Reading the interface between a nanobody and an ArsR family regulator

The surface this nanobody covers is mostly helical, with leucines and an isoleucine among polar and charged side chains, and it extends to loop residues at the end of the chain. It belongs to a bacterial transcriptional regulator of the ArsR family.

Target sequence: MKVKHLGQICVGPSISKAEIQKANKVLDKIEEIYEAETFLETLSGETRLKLVLLLQQMKELCVCDMADILGTSVSATSHQLKKLRDTNIVDTRRKSQTIYYSLKDKKKIDNILTTLNLL

Starting nanobody: QVQLVETGGGLVQAGGSLRLSCAASGNISGILVMGWFRQAPGKQRELVAAILISGITKYADSVKGRFTISRDNTKGSVYLQMNSLKPEDTAVYYCAAKSLRGSFTEYAYWGRGTQVTVSS

The predicted pose of the binder on its target:
Amino acid sequence: MKVKHLGQICVGPSISKAEIQKANKVLDKIEEIYEAETFLETLSGETRLKLVLLLQQMKELCVCDMADILGTSVSATSHQLKKLRDTNIVDTRRKSQTIYYSLKDKKKIDNILTTLNLL
Amino acid sequence: QVQLVETGGGLVQAGGSLRLSCAASGNISGILVMGWFRQAPGKQRELVAAILISGITKYADSVKGRFTISRDNTKGSVYLQMNSLKPEDTAVYYCAAKSLRGSFTEYAYWGRGTQVTVSS
């Protein structure tokens, strides 16, 4: 069967049905794929990535300090932190009247940021 | 806005030492990374050393063991101690910074530079 795509002619398949089935089995990890997609999507936001970088550097911070450092409103910063919390990227700790944010899995974040040359 | 001013450049004999200072003013609370770049005649500007707000440092291979970067986050100052200087270290040295308040993937703030000349 010939398929025309972007000016190229593809004569497929050149592999057996058994090889195709083996390749398809690699993609059977649909739940892991969805979890990874959600994680990557959350980190792809510029503000959220800045917050993650900052928390990696500073261990924990309150929302007011993070907003001041980023030059954004407390409301906008809190909204972004909620997205990070909802996807289990950050944890919170209450001390008196103040809520502090920190990375839930610092080692995972360290590895990702290093791989991306952000450290 | 952040302004960067370098001091401490000059002429020194090979084997000697210099200490460069960079003073930052303006809104320094958002600075994530401060660093030193250098540009020798006819060459491209290159990163020499960088220091993150956490104190993590990075060095070019050509200066490891000879140069030390340090930072005073309270004053927004960064320092480069340059020991065992070689004629190859001759260049204009620039202080630079990345801020979280703008594009943090590029060094957005640059000083005017200070000349370092190492004679043989």
């Amino acid at each position: 069967m010939k398929v025309k795509h972007l000016g190229q002619i593809c004569v497929g398949p050149s592999i057996s049905k058994a090889e195709i089935q083996k390749a398809n089995k690699v993609l059977d990890k649909i739940e892991e794929i969805y979890e990874a997609e959600t994680f990557l999507e959350t980190l792809s936001g510029e503000t959220r990535l800045k917050l993650v970088l900052l928390l990696q550097q500073m261990k924990e911070l309150c929302v007011c300090d993070m907003a001041d450092i980023l030059g954004t409103s407390v409301s906008a910063t809190s909204h972004q932190l909620k997205k990070l919390r909802d996807t289990n990227i950050v944890d919170t700790r209450r001390k008196s009247q103040t809520i502090y944010y920190s990375l839930k899995d610092k080692k995972k974040i360290d590895n990702i940021l290093t791989t991306l040359n952000l450290l | 806005q952040v302004q960067l001013v370098e001091t401490g450049g000059g002429l020194v004999q090979a084997g000697g030492s210099l200490r460069l200072s960079c003073a930052a003013s303006g809104n320094i609370s958002g600075i994530l990374v401060m660093g030193w770049f250098r540009q020798a005649p006819g060459k491209q500007r290159e990163l020499v050393a960088a220091i993150l707000i956490s104190g993590i440092t990075k060095y070019a291979d050509s200066v490891k063991g000879r140069f030390t970067i340090s930072r005073d986050n309270t004053k927004g100052s960064v320092y480069l101690q340059m020991n065992s200087l070689k004629p190859e270290d001759t260049a204009v040295y620039y202080c630079a910074a990345k801020s979280l308040r703008g594009s943090f993937t590029e060094y957005a703030y640059w000083g005017r530079g200070t000349q370092v000349t190492v004679s043989s």

Residues are numbered sequentially along each chain, not by an antibody scheme. Every structure here is predicted, and every verdict on binding is computed from those structures rather than measured. Each design is built on the current lead, initially the starting nanobody, and compared with it.

How would you characterise the predicted impact on the bound state of tryptophan in place of the binder's Leu52, in CDR2?

Result: The modelled bound state is stabilised, and this design becomes the current lead. Leucine rests against the target's Gln57. Tryptophan keeps that contact and also reaches the target's Leu119, while the binder's Phe104 picks up the target's Leu118. The broad ring probably helps by covering more nonpolar surface.

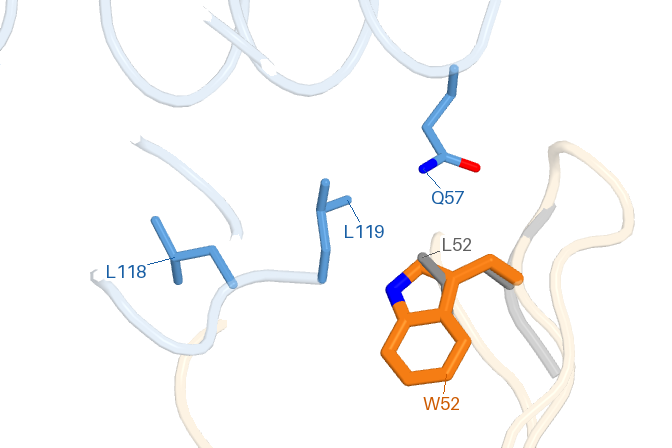
Tryptophan in place of Leu52 near the target's Gln57, Leu118 and Leu119, with the old side chain gray, the new one orange and target residues blue. These views use one predicted model apiece and draw its polar contacts as dashes; the text follows the consensus of the predictions, so the two can differ.

Can you tell me whether predicted binding gets worse or better with asparagine in place of Arg101 and tryptophan in place of Phe104, both in the binder's CDR3?

Result: Worse, most likely, so the lead stands. Arginine hydrogen-bonds to the backbone of the target's Asp68 and Ile69, forms a salt bridge with Asp68 and lies against Leu70 and Gly71. The shorter asparagine only grazes this region. Tryptophan adds contact with the target's Glu46 and Leu49, including a hydrogen bond to Glu46. Losing arginine's reach is a plausible cause, but the two substitutions cannot be separated.

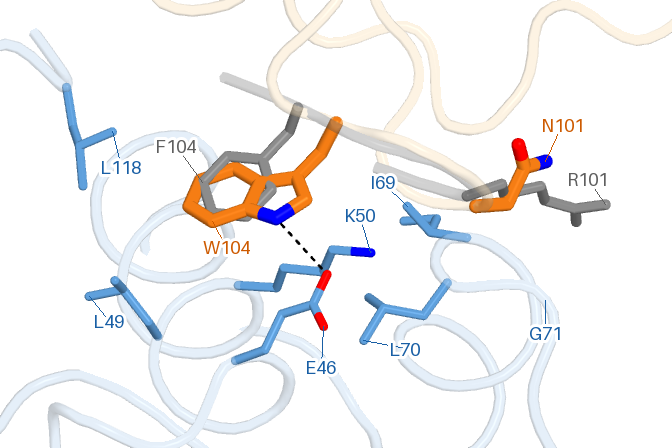
Asparagine in place of Arg101 and tryptophan in place of Phe104, with the target's Glu46, Lys50, Ile69 and Leu118.

Do leucine in place of the binder's Ile56, in CDR2, and leucine in place of its Phe104 weaken or strengthen predicted binding?

Result: They strengthen it in the model, and both are carried forward. Ile56 has no consistent contact, whereas Leu56 meets the target's Leu119, a natural hydrophobic partner. Leu104 stays on the target's Lys50 and trades Leu53 and Leu118 for Leu49. The binder's Ile53 gains a backbone hydrogen bond to the target's Gln57. Its Arg101 loses the salt bridge, which suggests that this charge pairing is dispensable.

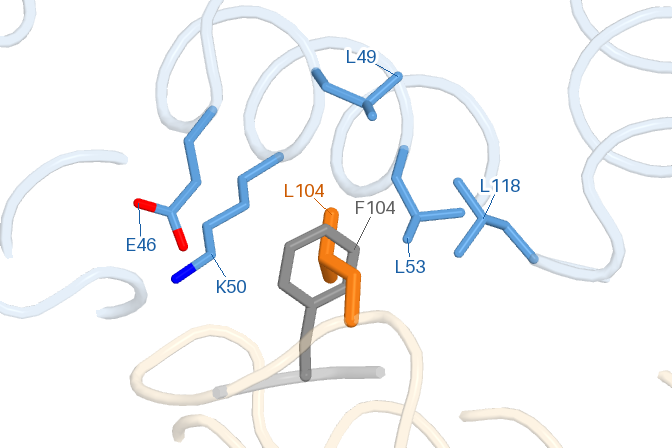
Leucine in place of Phe104, beside the target's Leu49, Lys50, Leu53 and Leu118.

Is predicted binding impaired by serine in place of the binder's Gly30, in CDR1?

Result: Not at all; it is predicted to be enhanced, and serine joins the lead. Glycine only brushes the target's Ile69, while serine hydrogen-bonds to that residue's backbone. This small polar anchor seems to outweigh the packing lost between the binder's Ile53 and the target's Gln57, and between the binder's Leu100 and the target's Lys50.

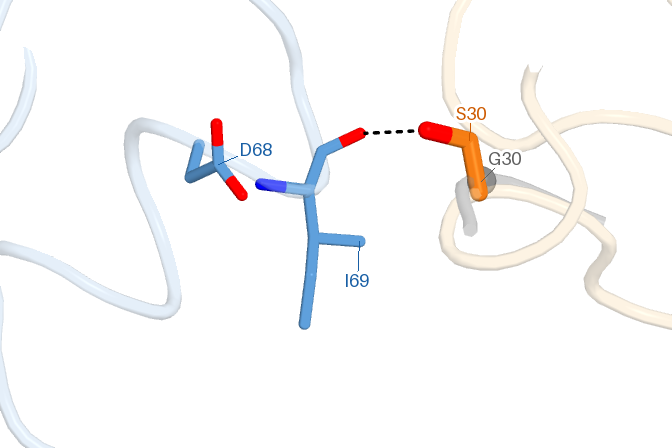
Serine in place of Gly30, near the target's Asp68 and Ile69.

What is the computed impact on the bound state of tyrosine in place of the binder's Ser29, also in CDR1?

Result: The modelled bound state is essentially unaltered, and the lead stays. Both residues merely skim the target's Ile69, so the ring apparently finds nothing useful to cover.

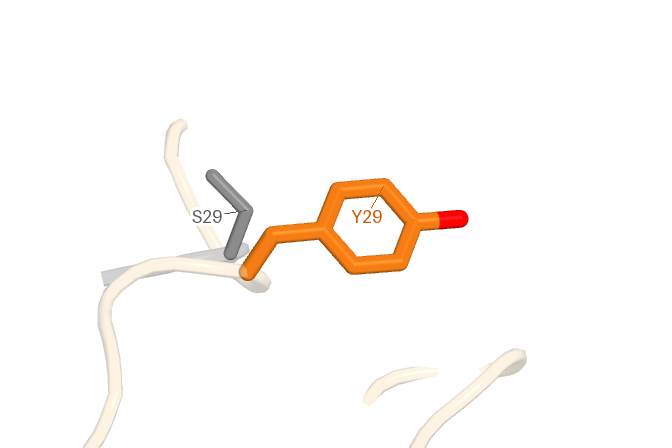
Tyrosine in place of Ser29, with no target residue close enough to be drawn.

Does predicted binding get worse or better with proline in place of the binder's Leu100, in CDR3?

Result: Much worse, most likely, and proline is dropped. The backbone hydrogen bond to the target's Lys50 survives, but proline touches the target's Ile69 instead of Leu54. Elsewhere, the binder's Ser30 loses its hydrogen bond, and its Leu32 and Leu104 lose the target's Gln57 and Leu53 respectively. The short, rigid ring may both fill the site poorly and shift the surrounding loops.

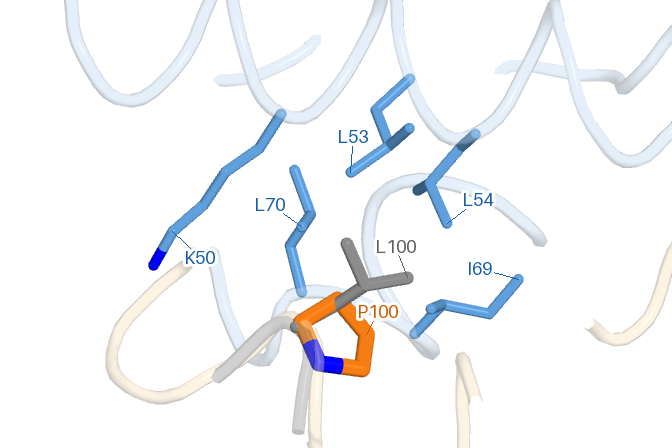
Proline in place of Leu100, among the target's Lys50, Leu53, Leu54, Ile69 and Leu70.

Do alanine in place of the binder's Ser29 and isoleucine in place of its Leu104 weaken or strengthen predicted binding?

Result: They strengthen it in the model, and the pair enters the lead. Alanine is as marginal to the target's Ile69 as serine. Isoleucine sits against the target's Lys50, Leu53 and Leu118, just as leucine has come to do in the lead, and the binder's Leu100 gains contact with Ile69. A subtly better fit is possible, but neither substitution can take the credit alone.

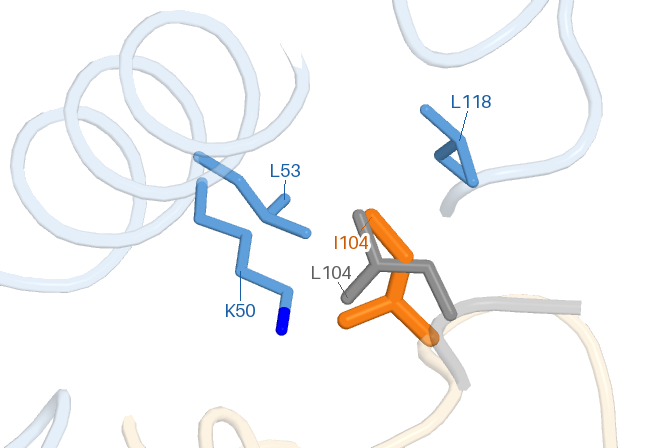
Isoleucine in place of Leu104, with the target's Lys50, Leu53 and Leu118.

Is predicted binding impaired by phenylalanine in place of the binder's Ile104?

Result: Yes, it is predicted to be impaired, so isoleucine stays. The ring touches the same target residues, and the binder's Leu100 even adds the target's Leu70. The contacts do not explain the loss; perhaps a compact, branched side chain fits here better than a flat ring.

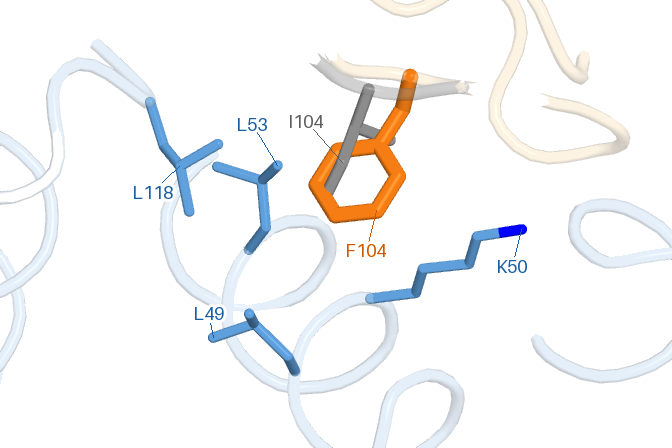
Phenylalanine in place of Ile104, beside the target's Leu49, Lys50, Leu53 and Leu118.

How would you characterise the modelled bound state with asparagine in place of the binder's Ser54, in CDR2?

Result: Its predicted stability is about the same, and serine is kept. Asparagine retains the backbone hydrogen bond and packing with the target's Gln57 but loses serine's side-chain hydrogen bond, which therefore seems inessential. The binder's Ile53 regains packing on Gln57, while its Leu100 lets go of the target's Ile69.

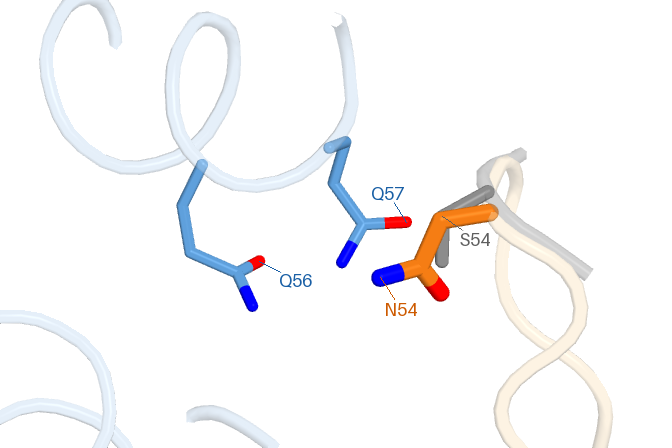
Asparagine in place of Ser54, near the target's Gln56 and Gln57.

Can you tell me whether predicted binding gets worse or better with glycine in place of the binder's Arg101 and phenylalanine in place of its Ile104?

Result: Far worse, most likely, and neither is kept. The complex can no longer be modelled reliably, so no new contacts can be read. Phenylalanine alone costs less, which points to an added penalty from glycine. It has no side chain to reach the backbone of the target's Asp68 and Ile69, and it may loosen the loop.

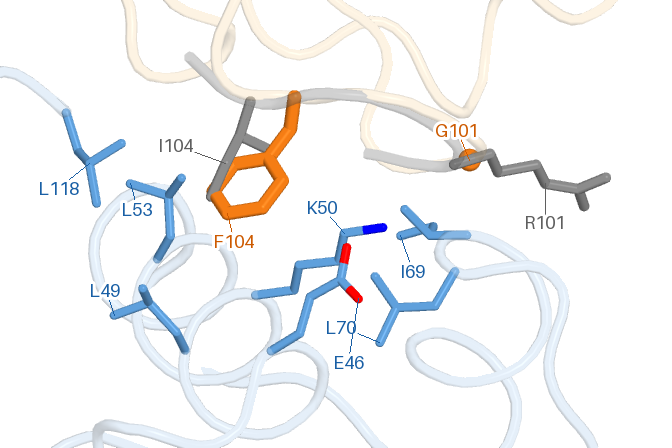
Glycine in place of Arg101 and phenylalanine in place of Ile104, with the target's Lys50, Leu53, Ile69, Leu70 and Leu118.

Does tyrosine in place of the binder's Ser30 weaken or strengthen predicted binding?

Result: It weakens it greatly in the model, and the lead is unchanged. Tyrosine leans on the target's Ile69 but gives up the hydrogen bond to its backbone. New packing by the binder's Ile53 and Leu100 does not compensate. The ring is probably too long to place its hydroxyl where serine does.

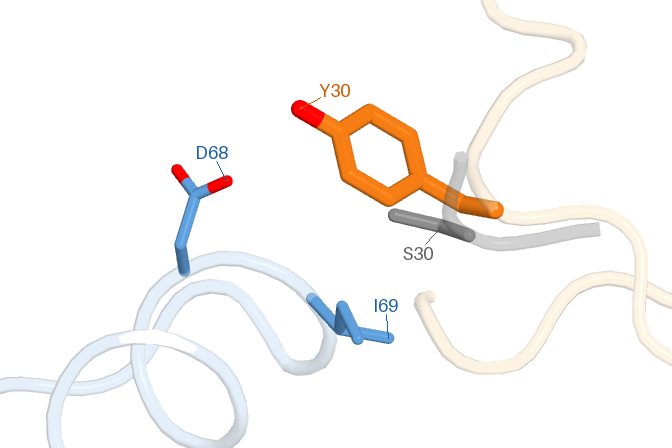
Tyrosine in place of Ser30, near the target's Asp68 and Ile69.

Is predicted binding impaired by tyrosines in place of the binder's Trp52 and Arg101?

Result: Yes, the predicted impairment is severe, and both are discarded. No dependable bound arrangement emerges. The pair removes the tryptophan spanning the target's Gln57 and Leu119 and the arginine bonded to the backbone of Asp68 and Ile69. Either loss, or both, could be responsible.

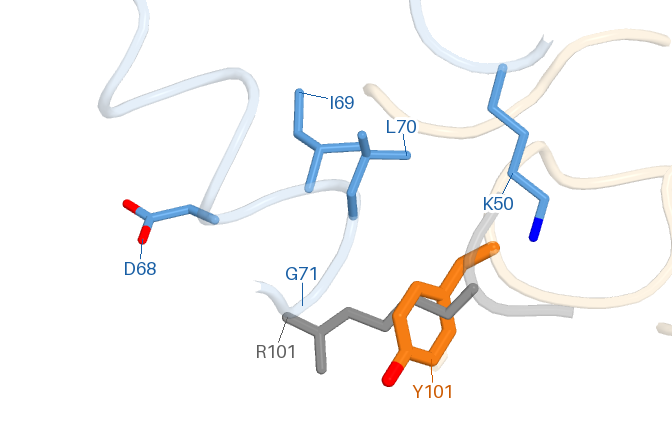
Tyrosine in place of Arg101, with the target's Lys50, Asp68, Ile69, Leu70 and Gly71.

What is the predicted impact on the bound state of histidine in place of the binder's Leu32, in CDR1, and asparagine in place of its Gly102, in CDR3?

Result: The modelled bound state is destabilised, so the lead holds. Leu32 touches the target's Leu53 and Gln57, while histidine keeps only Leu53. Asparagine preserves glycine's backbone hydrogen bond to the target's Lys50. A polar ring may suit the leucine surface less well, or the loop may need glycine's flexibility; this design cannot tell us which.

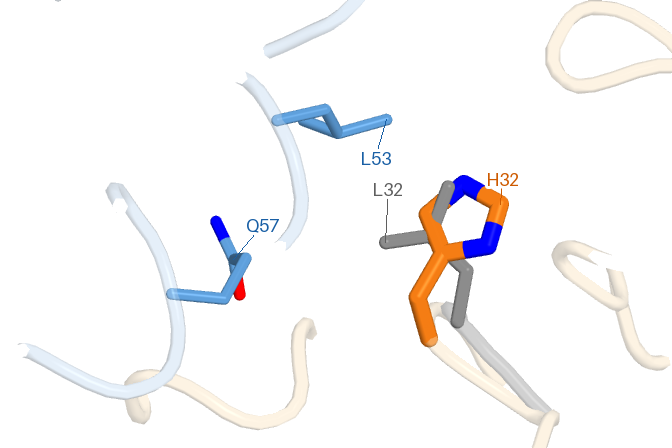
Histidine in place of Leu32, beside the target's Leu53 and Gln57.

Does predicted binding get worse or better with tyrosine in place of the binder's Ile104?

Result: Worse, most likely, and isoleucine remains. Tyrosine meets the same Lys50, Leu53 and Leu118 of the target, while the binder's Leu100 shifts from the target's Ile69 to Leu70. As with phenylalanine, the ring's shape may matter more than which residues it touches.

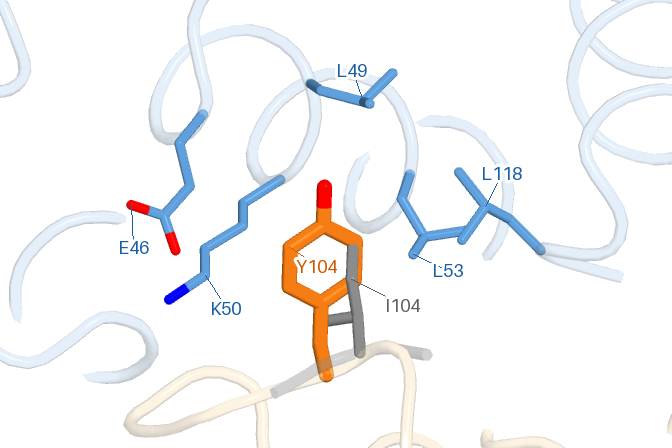
Tyrosine in place of Ile104, with the target's Lys50, Leu53 and Leu118.

Does threonine in place of the binder's Ser30 weaken or strengthen predicted binding?

Result: It weakens it in the model, so serine stays. Threonine also has a hydroxyl, yet it loses the hydrogen bond and hardly reaches the target's Ile69. Its extra methyl group may prevent the required orientation.

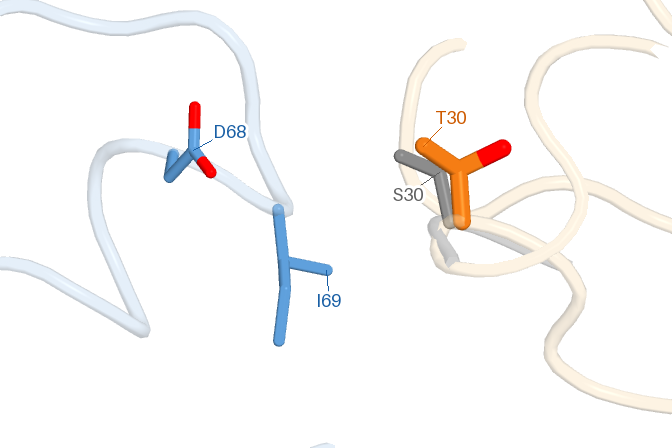
Threonine in place of Ser30, near the target's Asp68 and Ile69.

Is predicted binding impaired by valine in place of the binder's Ser54 and methionine in place of its Leu56?

Result: Yes, the predicted impairment is large, and the lead is retained. The model finds no convincing placement for the nanobody. Valine puts a branched, nonpolar group where serine and asparagine both sit comfortably against the target's Gln57, and methionine replaces the leucine resting on Leu119. Their separate effects are unknown.

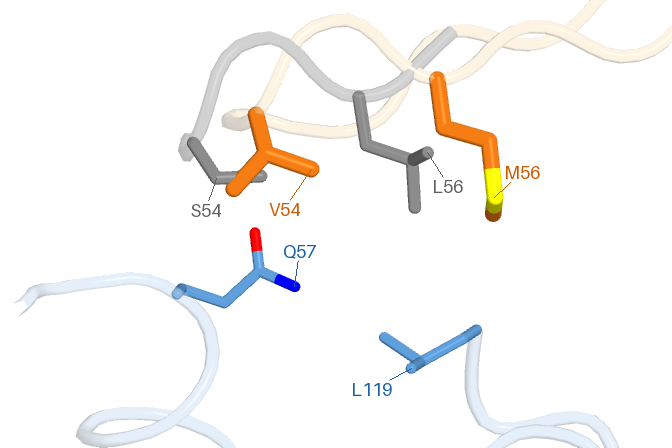
Valine in place of Ser54 and methionine in place of Leu56, with the target's Gln57 and Leu119.

The best design overall is the current lead, which differs from the start by Ala29, Ser30, Trp52, Leu56 and Ile104. It is predicted to bind far better than the starting nanobody, although its modelled interface carries only moderate confidence.

Final nanobody: QVQLVETGGGLVQAGGSLRLSCAASGNIASILVMGWFRQAPGKQRELVAAIWISGLTKYADSVKGRFTISRDNTKGSVYLQMNSLKPEDTAVYYCAAKSLRGSITEYAYWGRGTQVTVSS

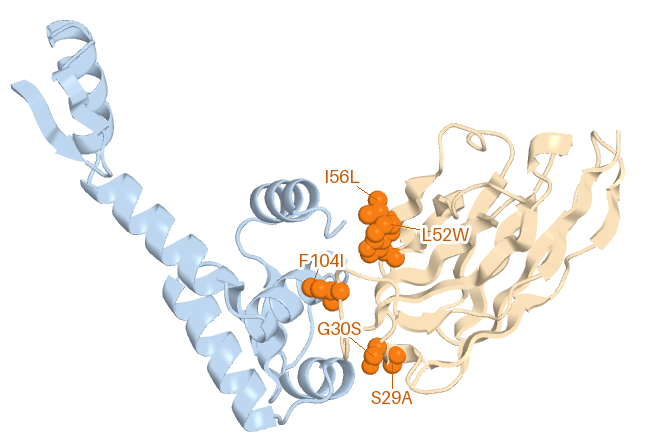
The whole final complex, with the target pale blue, the binder pale orange and the side chains that differ from the start shown as orange spheres.

What does this target want from a binder? The predictions favor hydrophobic cover for its leucines: tryptophan at binder position 52, and probably leucine at 56, on the target's Leu119; leucine at 100 on Leu54 and Ile69; and isoleucine at 104 on Lys50, Leu53 and Leu118. They also favor hydrogen bonds to the target's backbone, from serine at 30 to Ile69 and from arginine at 101 to Asp68 and Ile69, though arginine is only ever replaced alongside another substitution. A small polar residue at 54 suits the target's Gln57.

In the modelled interface, the binder's Leu32 also covers the target's Leu53, its Lys58 bonds to the backbone of Leu119, and its backbone at 100 and 102 bonds to Lys50. Position 29 appears tolerant. The predictions argue against aromatic rings at 104, proline at 100, anything larger than serine at 30 among the residues tried, and giving up Arg101.